# Tuning a nanobody against a cyanobacterial SH3b protein

The target was an SH3b domain-containing protein from Cyanophyceae.

Target sequence: MTLDKLRSAFLLSTFALAALASLGTPVFARGISTLKAADPNTRINVRTQPTIKSSAPQYGLPGDKVEVIKCVQDKDTKNSDLNWCEVKFVKSKAVGWIRSDFIIFADGGE

Starting nanobody (VHH), numbered sequentially along the chain: QVQLQESGGGLVQAGGSLRLSCAASGSISSSAQMGWYRQAPGKQREFVAISGRGFIYYAGSVKGRFTISRDNAKNTVYLQMNSLEPEDTAVYYCNVLKGVRRYWGQGTQVTVSA

Predicted structure:
């Protein structure tokens, strides 16, 4: 068995691994996420539906800890890069929808 | 579909600096959320810094030492890491949030020696 055959086999396996990295993963992450806003005094609306047109009977604050349940594509703006996530507040156990620009998502190693 | 490629990792002594880069291929809005997470051996991946629509956030452990910046013309996000400590040793991952999908790079190793 020649060195050239070993080198060729090694190179082929490295190319195969690189192709799998491009797919992306679903938005929601396991673990505890944190609410944030540009203004630290912002009351972050917690909404009944994943849209700015729904009522916001509750609010969160920057720094609040939440568990993200699921996320859906934002449809309020055409071609939005945003989504809406249903969250459960760690302290109050409240559940509702928050737009993704208010969420720093945890990565639970998924 | 988005591909992310990190670069700029390496070995550095405590107190040193490194600048990480993450170039994105594909169509990404200039206001899309891009950021950095890191994973030390045996630990969960953790938040480091994120740049989004009208905001920048840092983990408390890196605030004041790390600076995230962005070149939207190049679809590139940067992490300037100053005053590095051994506790900063990890694989650093770039990510971008586009719609309901989060995309990750392959990671770049940062090792800070005492």
């Amino acid at each position: 068995m020649t060195l050239d055959k070993l080198r060729s086999a090694f190179l082929l396996s490295t190319f195969a691994l690189a192709a799998l990295a491009s797919l992306g993963t679903p938005v929601f992450a396991r673990g505890i996420s944190t609410l944030k806003a540009a203004d630290p005094n912002t009351r972050i609306n917690v909404r009944t539906q994943p849209t700015i047109k729904s009522s916001a009977p509750q609010y969160g604050l920057p720094g609040d800890k939440v568990e993200v349940i699921k996320c859906v594509q934002d449809k309020d703006t055409k071609n939005s890069d945003l989504n809406w996530c249903e969250v459960k507040f760690v302290k109050s156990k409240a559940v509702g929808w928050i737009r993704s620009d208010f969420i720093i998502f945890a990565d639970g190693g998924e | 579909q988005v591909q992310l490629q990190e670069s700029g990792g390496g070995l550095v002594q405590a107190g040193g600096s490194l600048r990480l880069s993450c170039a994105a291929s594909g169509s990404i809005s200039s206001s899309a959320q891009m950021g950095w997470y890191r994973q030390a051996p045996g630990k969960q991946r953790e938040f480091v810094a994120i740049s989004g629509r009208g905001f920048i956030y840092y983990a408390g452990s890196v605030k004041g030492r790390f600076t995230i910046s962005r070149d939207n013309a190049k679809n590139t996000v940067y992490l300037q890491m100053n005053s590095l400590e051994p506790e900063d040793t990890a694989v650093y991952y770039c990510n971008v949030l586009k719609g309901v999908r989060r995309y990750w790079g392959q990671g770049t190793q940062v090792t800070v020696s005492a």

Every structure and binding outcome here comes from computation, not experiment.

## Trial 1: F55D and L97F

The nanobody received F55D in CDR2 and L97F in CDR3. The starting design had no reliable pose, so the old residues' contacts were unknown. With both mutations in place, the binder was predicted to outperform the start, and it became the template for further mutations.

D55 grazed target K36 and D101, while F97 rested against target F28 and F105. Either change could have helped.

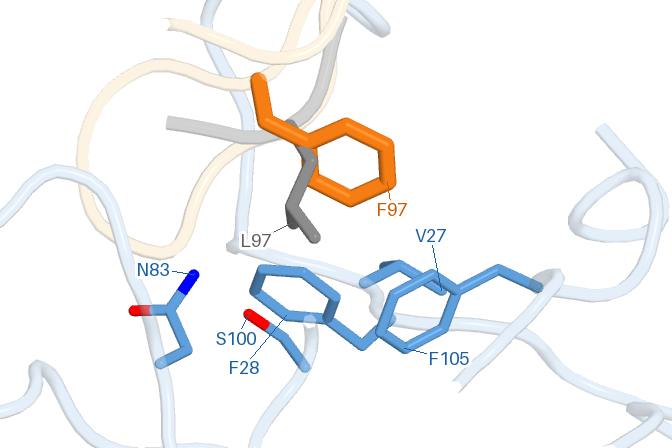
L97F near target F28 and F105, with the old side chain gray, the new one orange and target residues blue. Here and below, any dashes link polar atoms that lie close in one sampled model; the discussion ignores those that don't recur across predictions.

## Trial 2: S29R, Q33K, V100L and R102Y

S29R, Q33K, V100L and R102Y came together. Binder V100 had nestled against target V72 and Q73. The others had only brushed the target: S29 at D81, Q33 at S100 and D101, and R102 at F105, D107 and G108. The set was notable for greatly impairing predicted binding, and it was dropped.

No reliable pose remained to show which mutation was responsible.

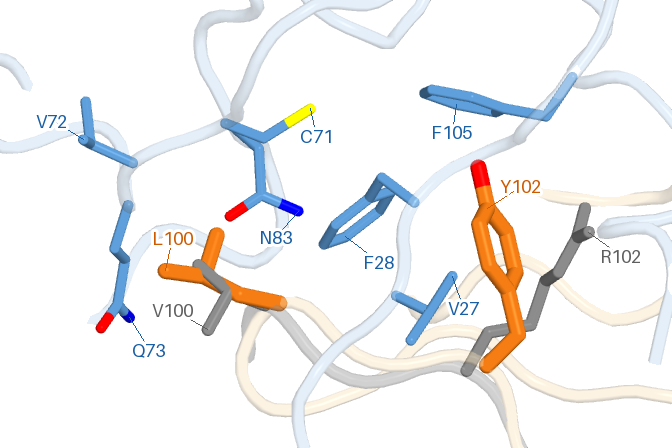
V100L and R102Y laid onto the template's pose, near target V72, Q73 and F105.

## Trial 3: R101F

R101F replaced a CDR3 arginine that had no lasting contact with the target. What this did to predicted binding was essentially nothing, and the template stayed.

F101 lay against target G24, T25 and P26. Binder V100 and R102 formed backbone hydrogen bonds with target V27 and T25, respectively, and binder F97 also reached V27. The extra contacts brought no evident benefit.

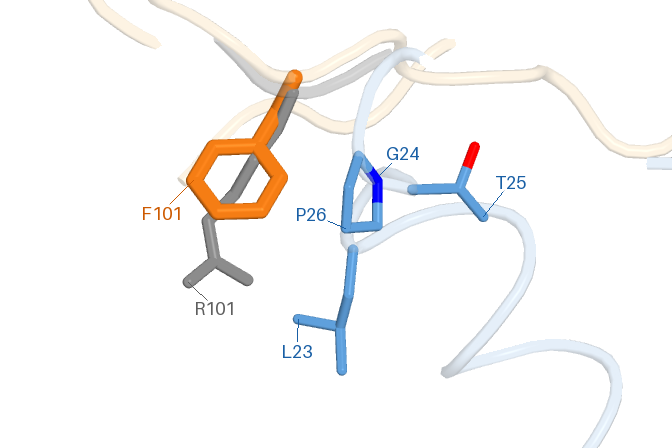
R101F beside target G24, T25 and P26.

## Trial 4: S31T, G54D, R101F and R102A

R101F returned alongside S31T, G54D and R102A. Binder S31 had hydrogen-bonded to target D81, and R102 had skimmed target F105, D107 and G108. Binder G54 and R101 had no consistent partners. After these mutations, predicted affinity was higher, and all four were kept.

The pose shifted. F101 met target G24 through P26, A102 bonded through its backbone to target T25, and T31 and D54 made no stable contact. Binder Q33, Y37 and R45 engaged target K36, G108 and D107, respectively, while binder R53 left target L82. No single mutation could be credited.

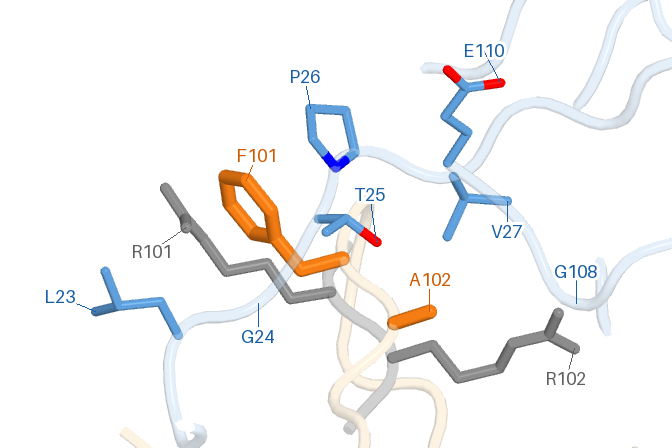
R102A and R101F near target G24 through V27, G108 and E110.

## Trial 5: D55T and F97P

D55T replaced the aspartate salt-bridged to target K36, and F97P replaced the ring touching target V27, F105 and G108. For this binder, modelled association was strongly disfavored relative to the template, and the pair was discarded.

The variant could not be placed confidently. Losing the charge pair, losing the ring or constraining CDR3 with proline could each have contributed.

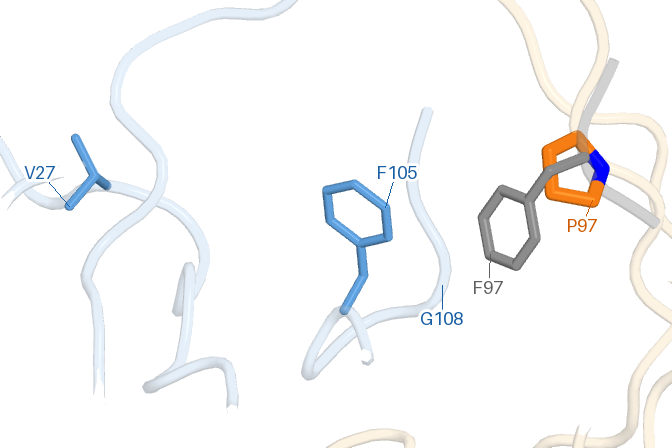
F97P with target V27, F105 and G108.

## Trial 6: S29G, D54R, G99S and Y103F

This trial combined S29G, D54R, G99S and Y103F. Binder S29 had hydrogen-bonded to target D81, and G99's backbone to target D81 and N83. Binder Y103 had touched target L23 and G24, while D54 had no regular partner. With these mutations in place, the binder was predicted to underperform the template, which was retained.

G29 only grazed target D81. S99 lost its bond to that residue, kept target N83 and gained target Q73. R54 brushed target A38, F103 kept only target G24, and binder R45 lost target D107. Weaker bonding around D81 was one plausible cause among several.

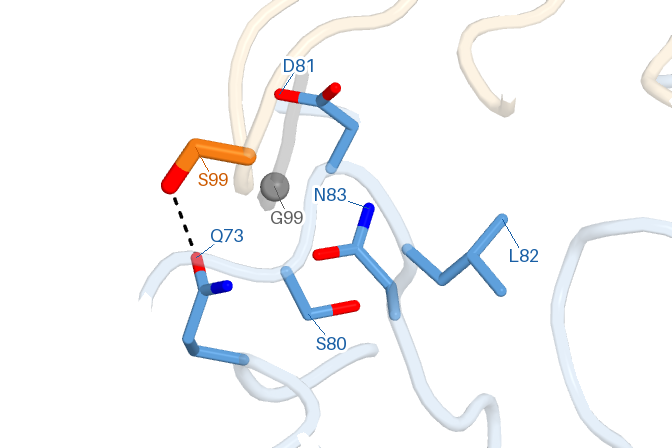
G99S among target Q73, D81 and N83.

## Trial 7: Y57F

Y57F removed the hydroxyl from a CDR2 tyrosine that lay against target K36, A37 and I104 and hydrogen-bonded to A37's backbone. This small change was worth a look because it improved predicted binding, and it joined the template.

F57 kept the same packing without the hydrogen bond. The ring was probably the useful part, and the bond may not have repaid the cost of stripping water from the hydroxyl.

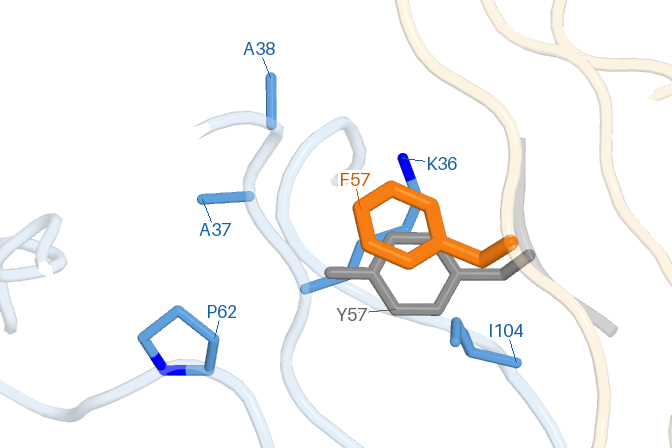
Y57F against target K36, A37 and I104.

## Trial 8: D55F and G99Q

D55F restored the original phenylalanine, and G99Q added a side chain in CDR3. D55 had paired with target K36 and touched target A38, while G99's backbone had bonded to target D81 and N83. Their effect on predicted binding was to reduce it sharply, so neither was kept.

No dependable pose emerged. Phenylalanine cannot form the salt bridge, and glutamine may have crowded a close backbone approach, but the two effects were not separated.

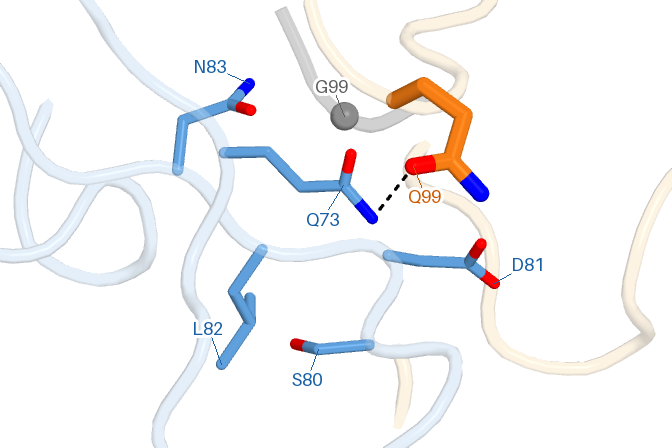
G99Q beside target Q73 and S80 through N83.

## Trial 9: A59R

A59R put a long, positive side chain at a CDR2 position with no persistent target contact. After this mutation, predicted affinity was far lower, and alanine stayed.

R59 reached target E110, but binder Q33, D55 and F57 lost contacts with target S100, A38 and I104, respectively. Accommodating the arginine seemed to disturb more of the interface than it added.

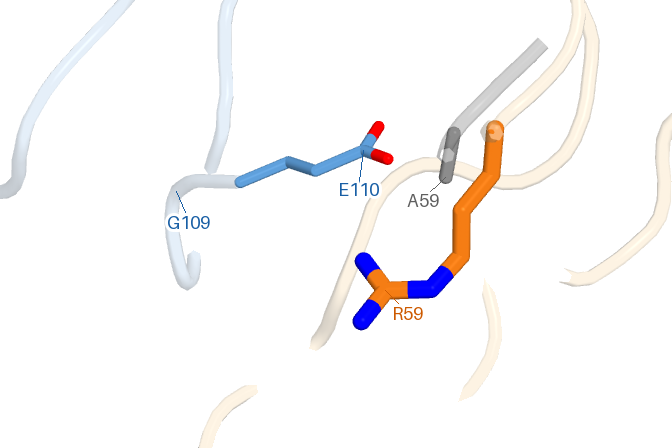
A59R near target G109 and E110.

## Trial 10: Q33L

Q33L replaced a CDR1 glutamine that hydrogen-bonded to target K36 and the backbone of target S100. For the leucine variant, computed association was disfavored relative to the template, so glutamine remained.

L33 sat against target L82, S100 and D101, and binder K98 gained a salt bridge to target D81. Binder F57 and Y103 lost touch with target A37 and S22, respectively. Nonpolar packing apparently could not replace the amide's hydrogen bonds in this polar patch.

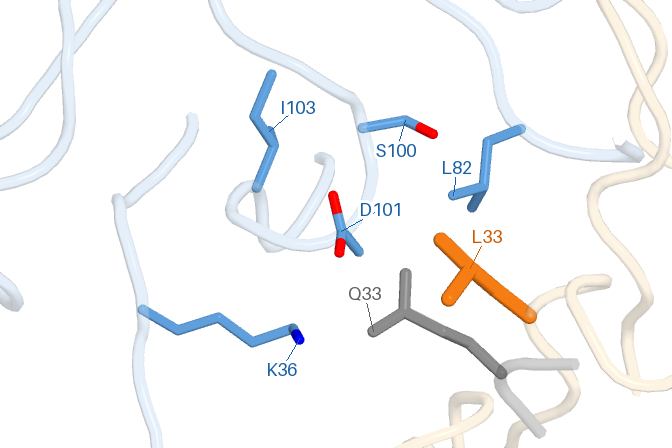
Q33L among target K36, L82, S100 and D101.

## Trial 11: F97L

F97L brought back the starting leucine in place of a CDR3 ring that contacted target V27 and F105. With leucine restored, the binder was predicted to outperform the template and replaced it.

L97 kept the contact with target F105. Binder N95 gained a hydrogen bond to the backbone of target G108, and A102 reached target G109, although Y103 lost target S22. The smaller hydrophobe may have let the target's C-terminal tail settle closer. This also hinted that F55D drove the gain in trial 1, though the background had since changed.

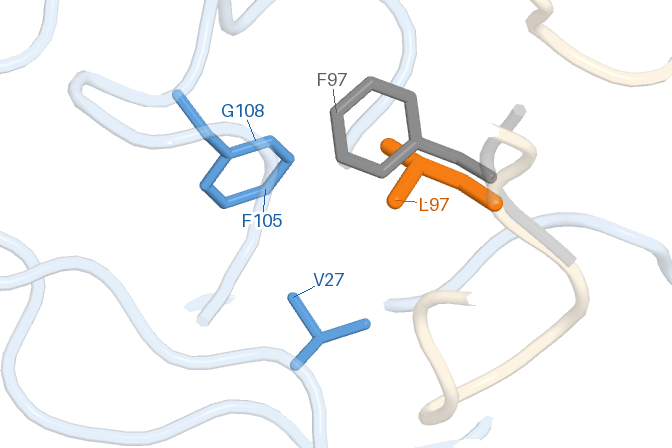
F97L with target V27, F105 and G108.

## Trial 12: N95Q and A102L

N95Q and A102L enlarged two CDR3 residues. N95 had touched and hydrogen-bonded to target G108, while A102 had contacted target G109 and shared a backbone bond with target T25. The pair proved to impair predicted binding and was set aside.

Q95 merely brushed target F105. L102 kept the backbone bond and leaned on target V27 and F105. Among other rearrangements, binder Y37 lost target G108, and Q33 traded its bonds to target K36 and S100 for one to target I103. The added bulk may have displaced the tail.

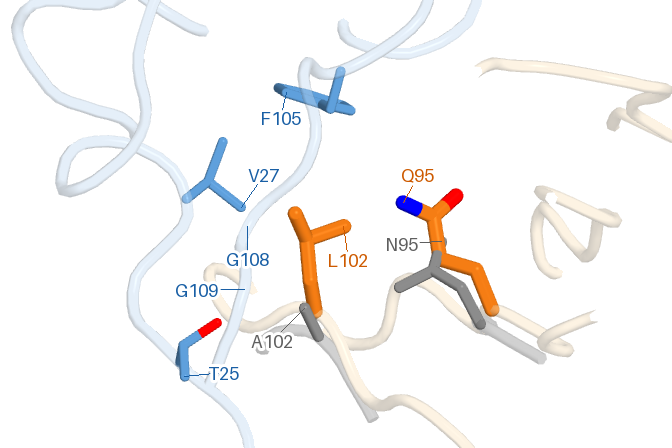
A102L and N95Q near target T25, V27, F105 and G108.

## Trial 13: D54Y

D54Y swapped a CDR2 aspartate, in only faint contact with target A38, for an aromatic residue. What it did to modelled binding was reduce it, and the template stayed.

Y54 made the same faint contact. Binder S29, T31 and A32 gained contacts with target D81, while Q33 lost target S100 and I50 lost target K36. Binder R53 moved away from the like-charged target R99. These mixed changes did not clearly explain the result.

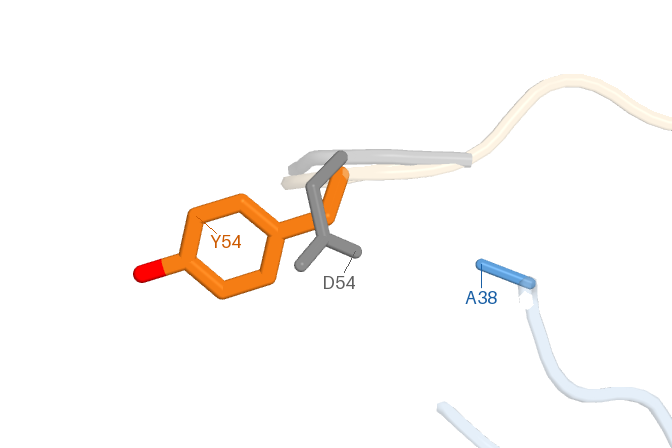
D54Y beside target A38.

## Trial 14: F101T

F101T put a small polar residue in place of the CDR3 ring lying on target G24, T25 and P26. After the mutation, predicted affinity was higher, and T101 entered the template.

Threonine made no lasting target contact. Binder I50 left target K36 and R53 drew away from target R99, but both had also happened with D54Y, so the contacts did not explain the gain. As in trial 3, the ring's packing appeared dispensable.

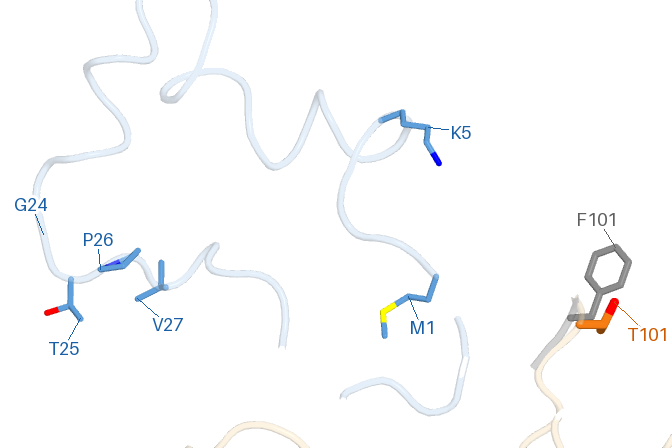
F101T near target G24, T25 and P26.

## Trial 15: L97D

L97D introduced a negative charge where the binder's leucine touched target F105 and G109. For the binder carrying it, predicted association was heavily disfavored relative to the template, and leucine was retained.

The pose became uncertain. A carboxylate was probably costly to bury against a phenyl ring, especially beside an already acidic tail.

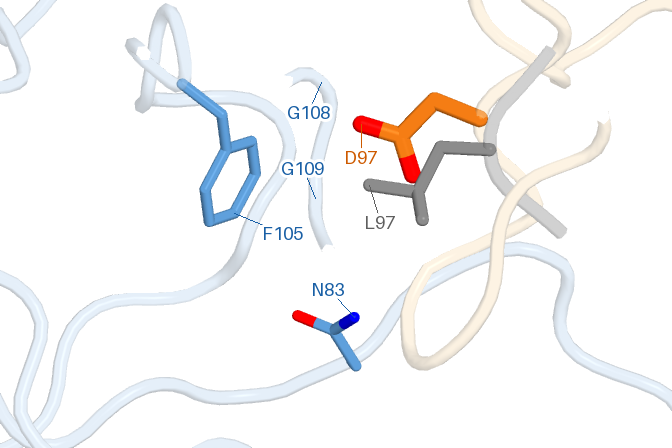
L97D laid onto the template's pose, near target F105, G108 and G109.

## Trial 16: A102F

A102F placed a large ring where a CDR3 alanine touched target E110. With it in place, the binder was predicted to underperform the template and was not carried forward.

The pose shifted. F102 contacted target V27, F105 and G108 and formed a backbone bond with target T25, while its neighbors gained contacts along target L23 to V27. However, binder N95 lost target G108, and Q33 lost target S100. As in trial 12, bulk here seemed to come at the expense of more valuable interactions.

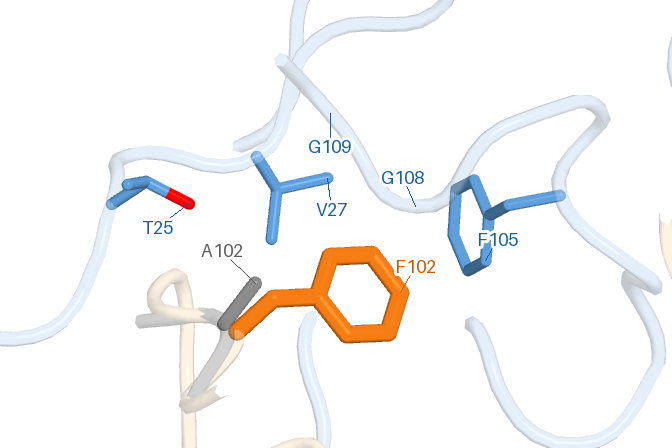
A102F with the old binder laid onto the new pose, near target T25, V27, F105 and G108.

## Trial 17: L97R

L97R put a positive charge in place of the leucine contacting target F105 and G109. The mutation was instructive because it severely impaired predicted binding, and it was rejected.

R97 still touched target F105 and hydrogen-bonded to the backbone of target G108, but binder A102 and W104 both lost target E110. Together with L97D, this suggested that the site suited a compact hydrophobe better than either charge.

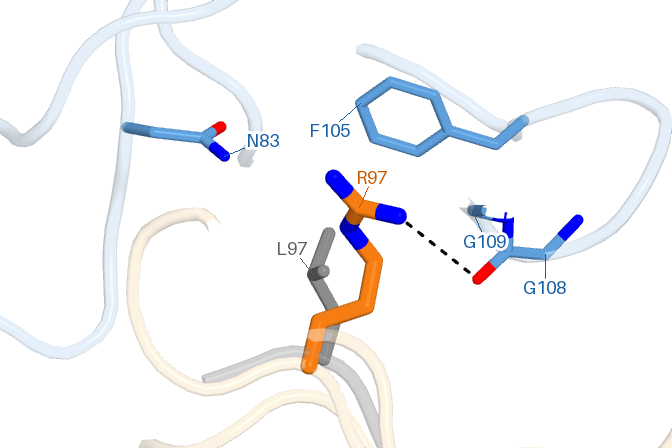
L97R with target F105, G108 and G109.

## Trial 18: S29N

S29N exchanged a CDR1 serine, hydrogen-bonded to target D81, for asparagine. It did essentially nothing to predicted binding, so serine stayed.

N29 also bonded to target D81, adding a backbone bond and packing there, and binder I50 regained target K36. Either small polar residue seemed adequate.

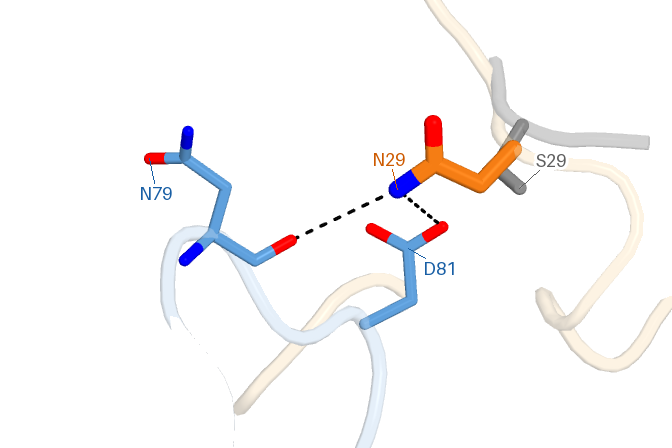
S29N beside target N79 and D81.

## Trial 19: T31S

T31S removed a methyl group from another CDR1 residue hydrogen-bonded to target D81. After this reversion, predicted affinity was about the same, and the template was unchanged.

S31 only skimmed target D81 and L82, and binder Q33 lost its bond to target K36. Binder S29 gained a backbone bond to target D81 and I50 touched target K36, perhaps compensating.

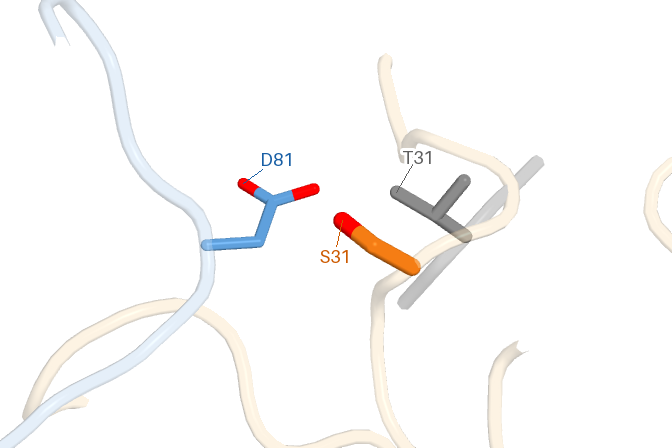
T31S beside target D81.

## The final design and what the target wants

The best design came from trial 14 and carried S31T, G54D, F55D, Y57F, R101T and R102A. It was predicted to bind far better than the start, with a confidently modelled interface.

Final sequence: QVQLQESGGGLVQAGGSLRLSCAASGSISSTAQMGWYRQAPGKQREFVAISGRDDIFYAGSVKGRFTISRDNAKNTVYLQMNSLEPEDTAVYYCNVLKGVTAYWGQGTQVTVSA

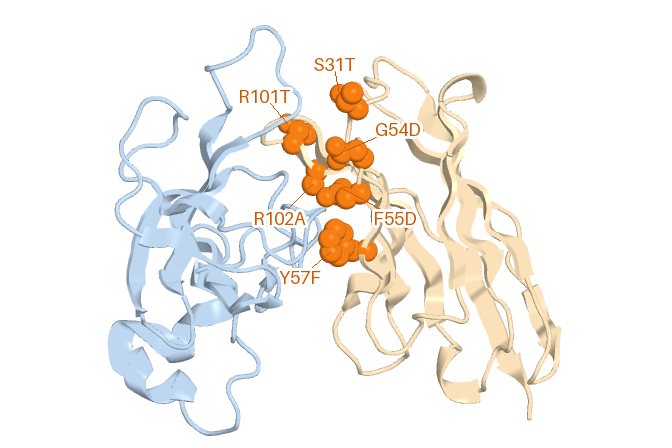
The final complex, with the target pale blue, the binder pale orange and side chains that differ from the start as orange spheres.

The predictions favored a close fit to the target's C-terminal stretch, I104 to E110, made by binder N95, L97 and A102 and framework residues Y37, F47 and W104. Position 97 did best with a medium-sized hydrophobe, and position 102 with a small side chain.

Around target K36, they favored a hydrogen-bonding glutamine at binder position 33 and a hydroxyl-free aromatic ring at 57. A salt-bridging aspartate at 55 also appeared useful, although it was never changed alone.

At target D81, small polar residues sufficed at binder positions 29 and 31. Binder G99 offered its backbone to target D81 and N83, while V100 rested on target V72, Q73 and N83. Both seemed worth preserving, though they were replaced only in combinations.

The predictions argued against charge at binder position 97, bulk at 102, arginine at 59, leucine at 33 and tyrosine at 54. Extra contacts along target L23 to V27 brought no dependable reward, and new contacts generally failed to pay when they displaced those around target K36, S100 and the tail.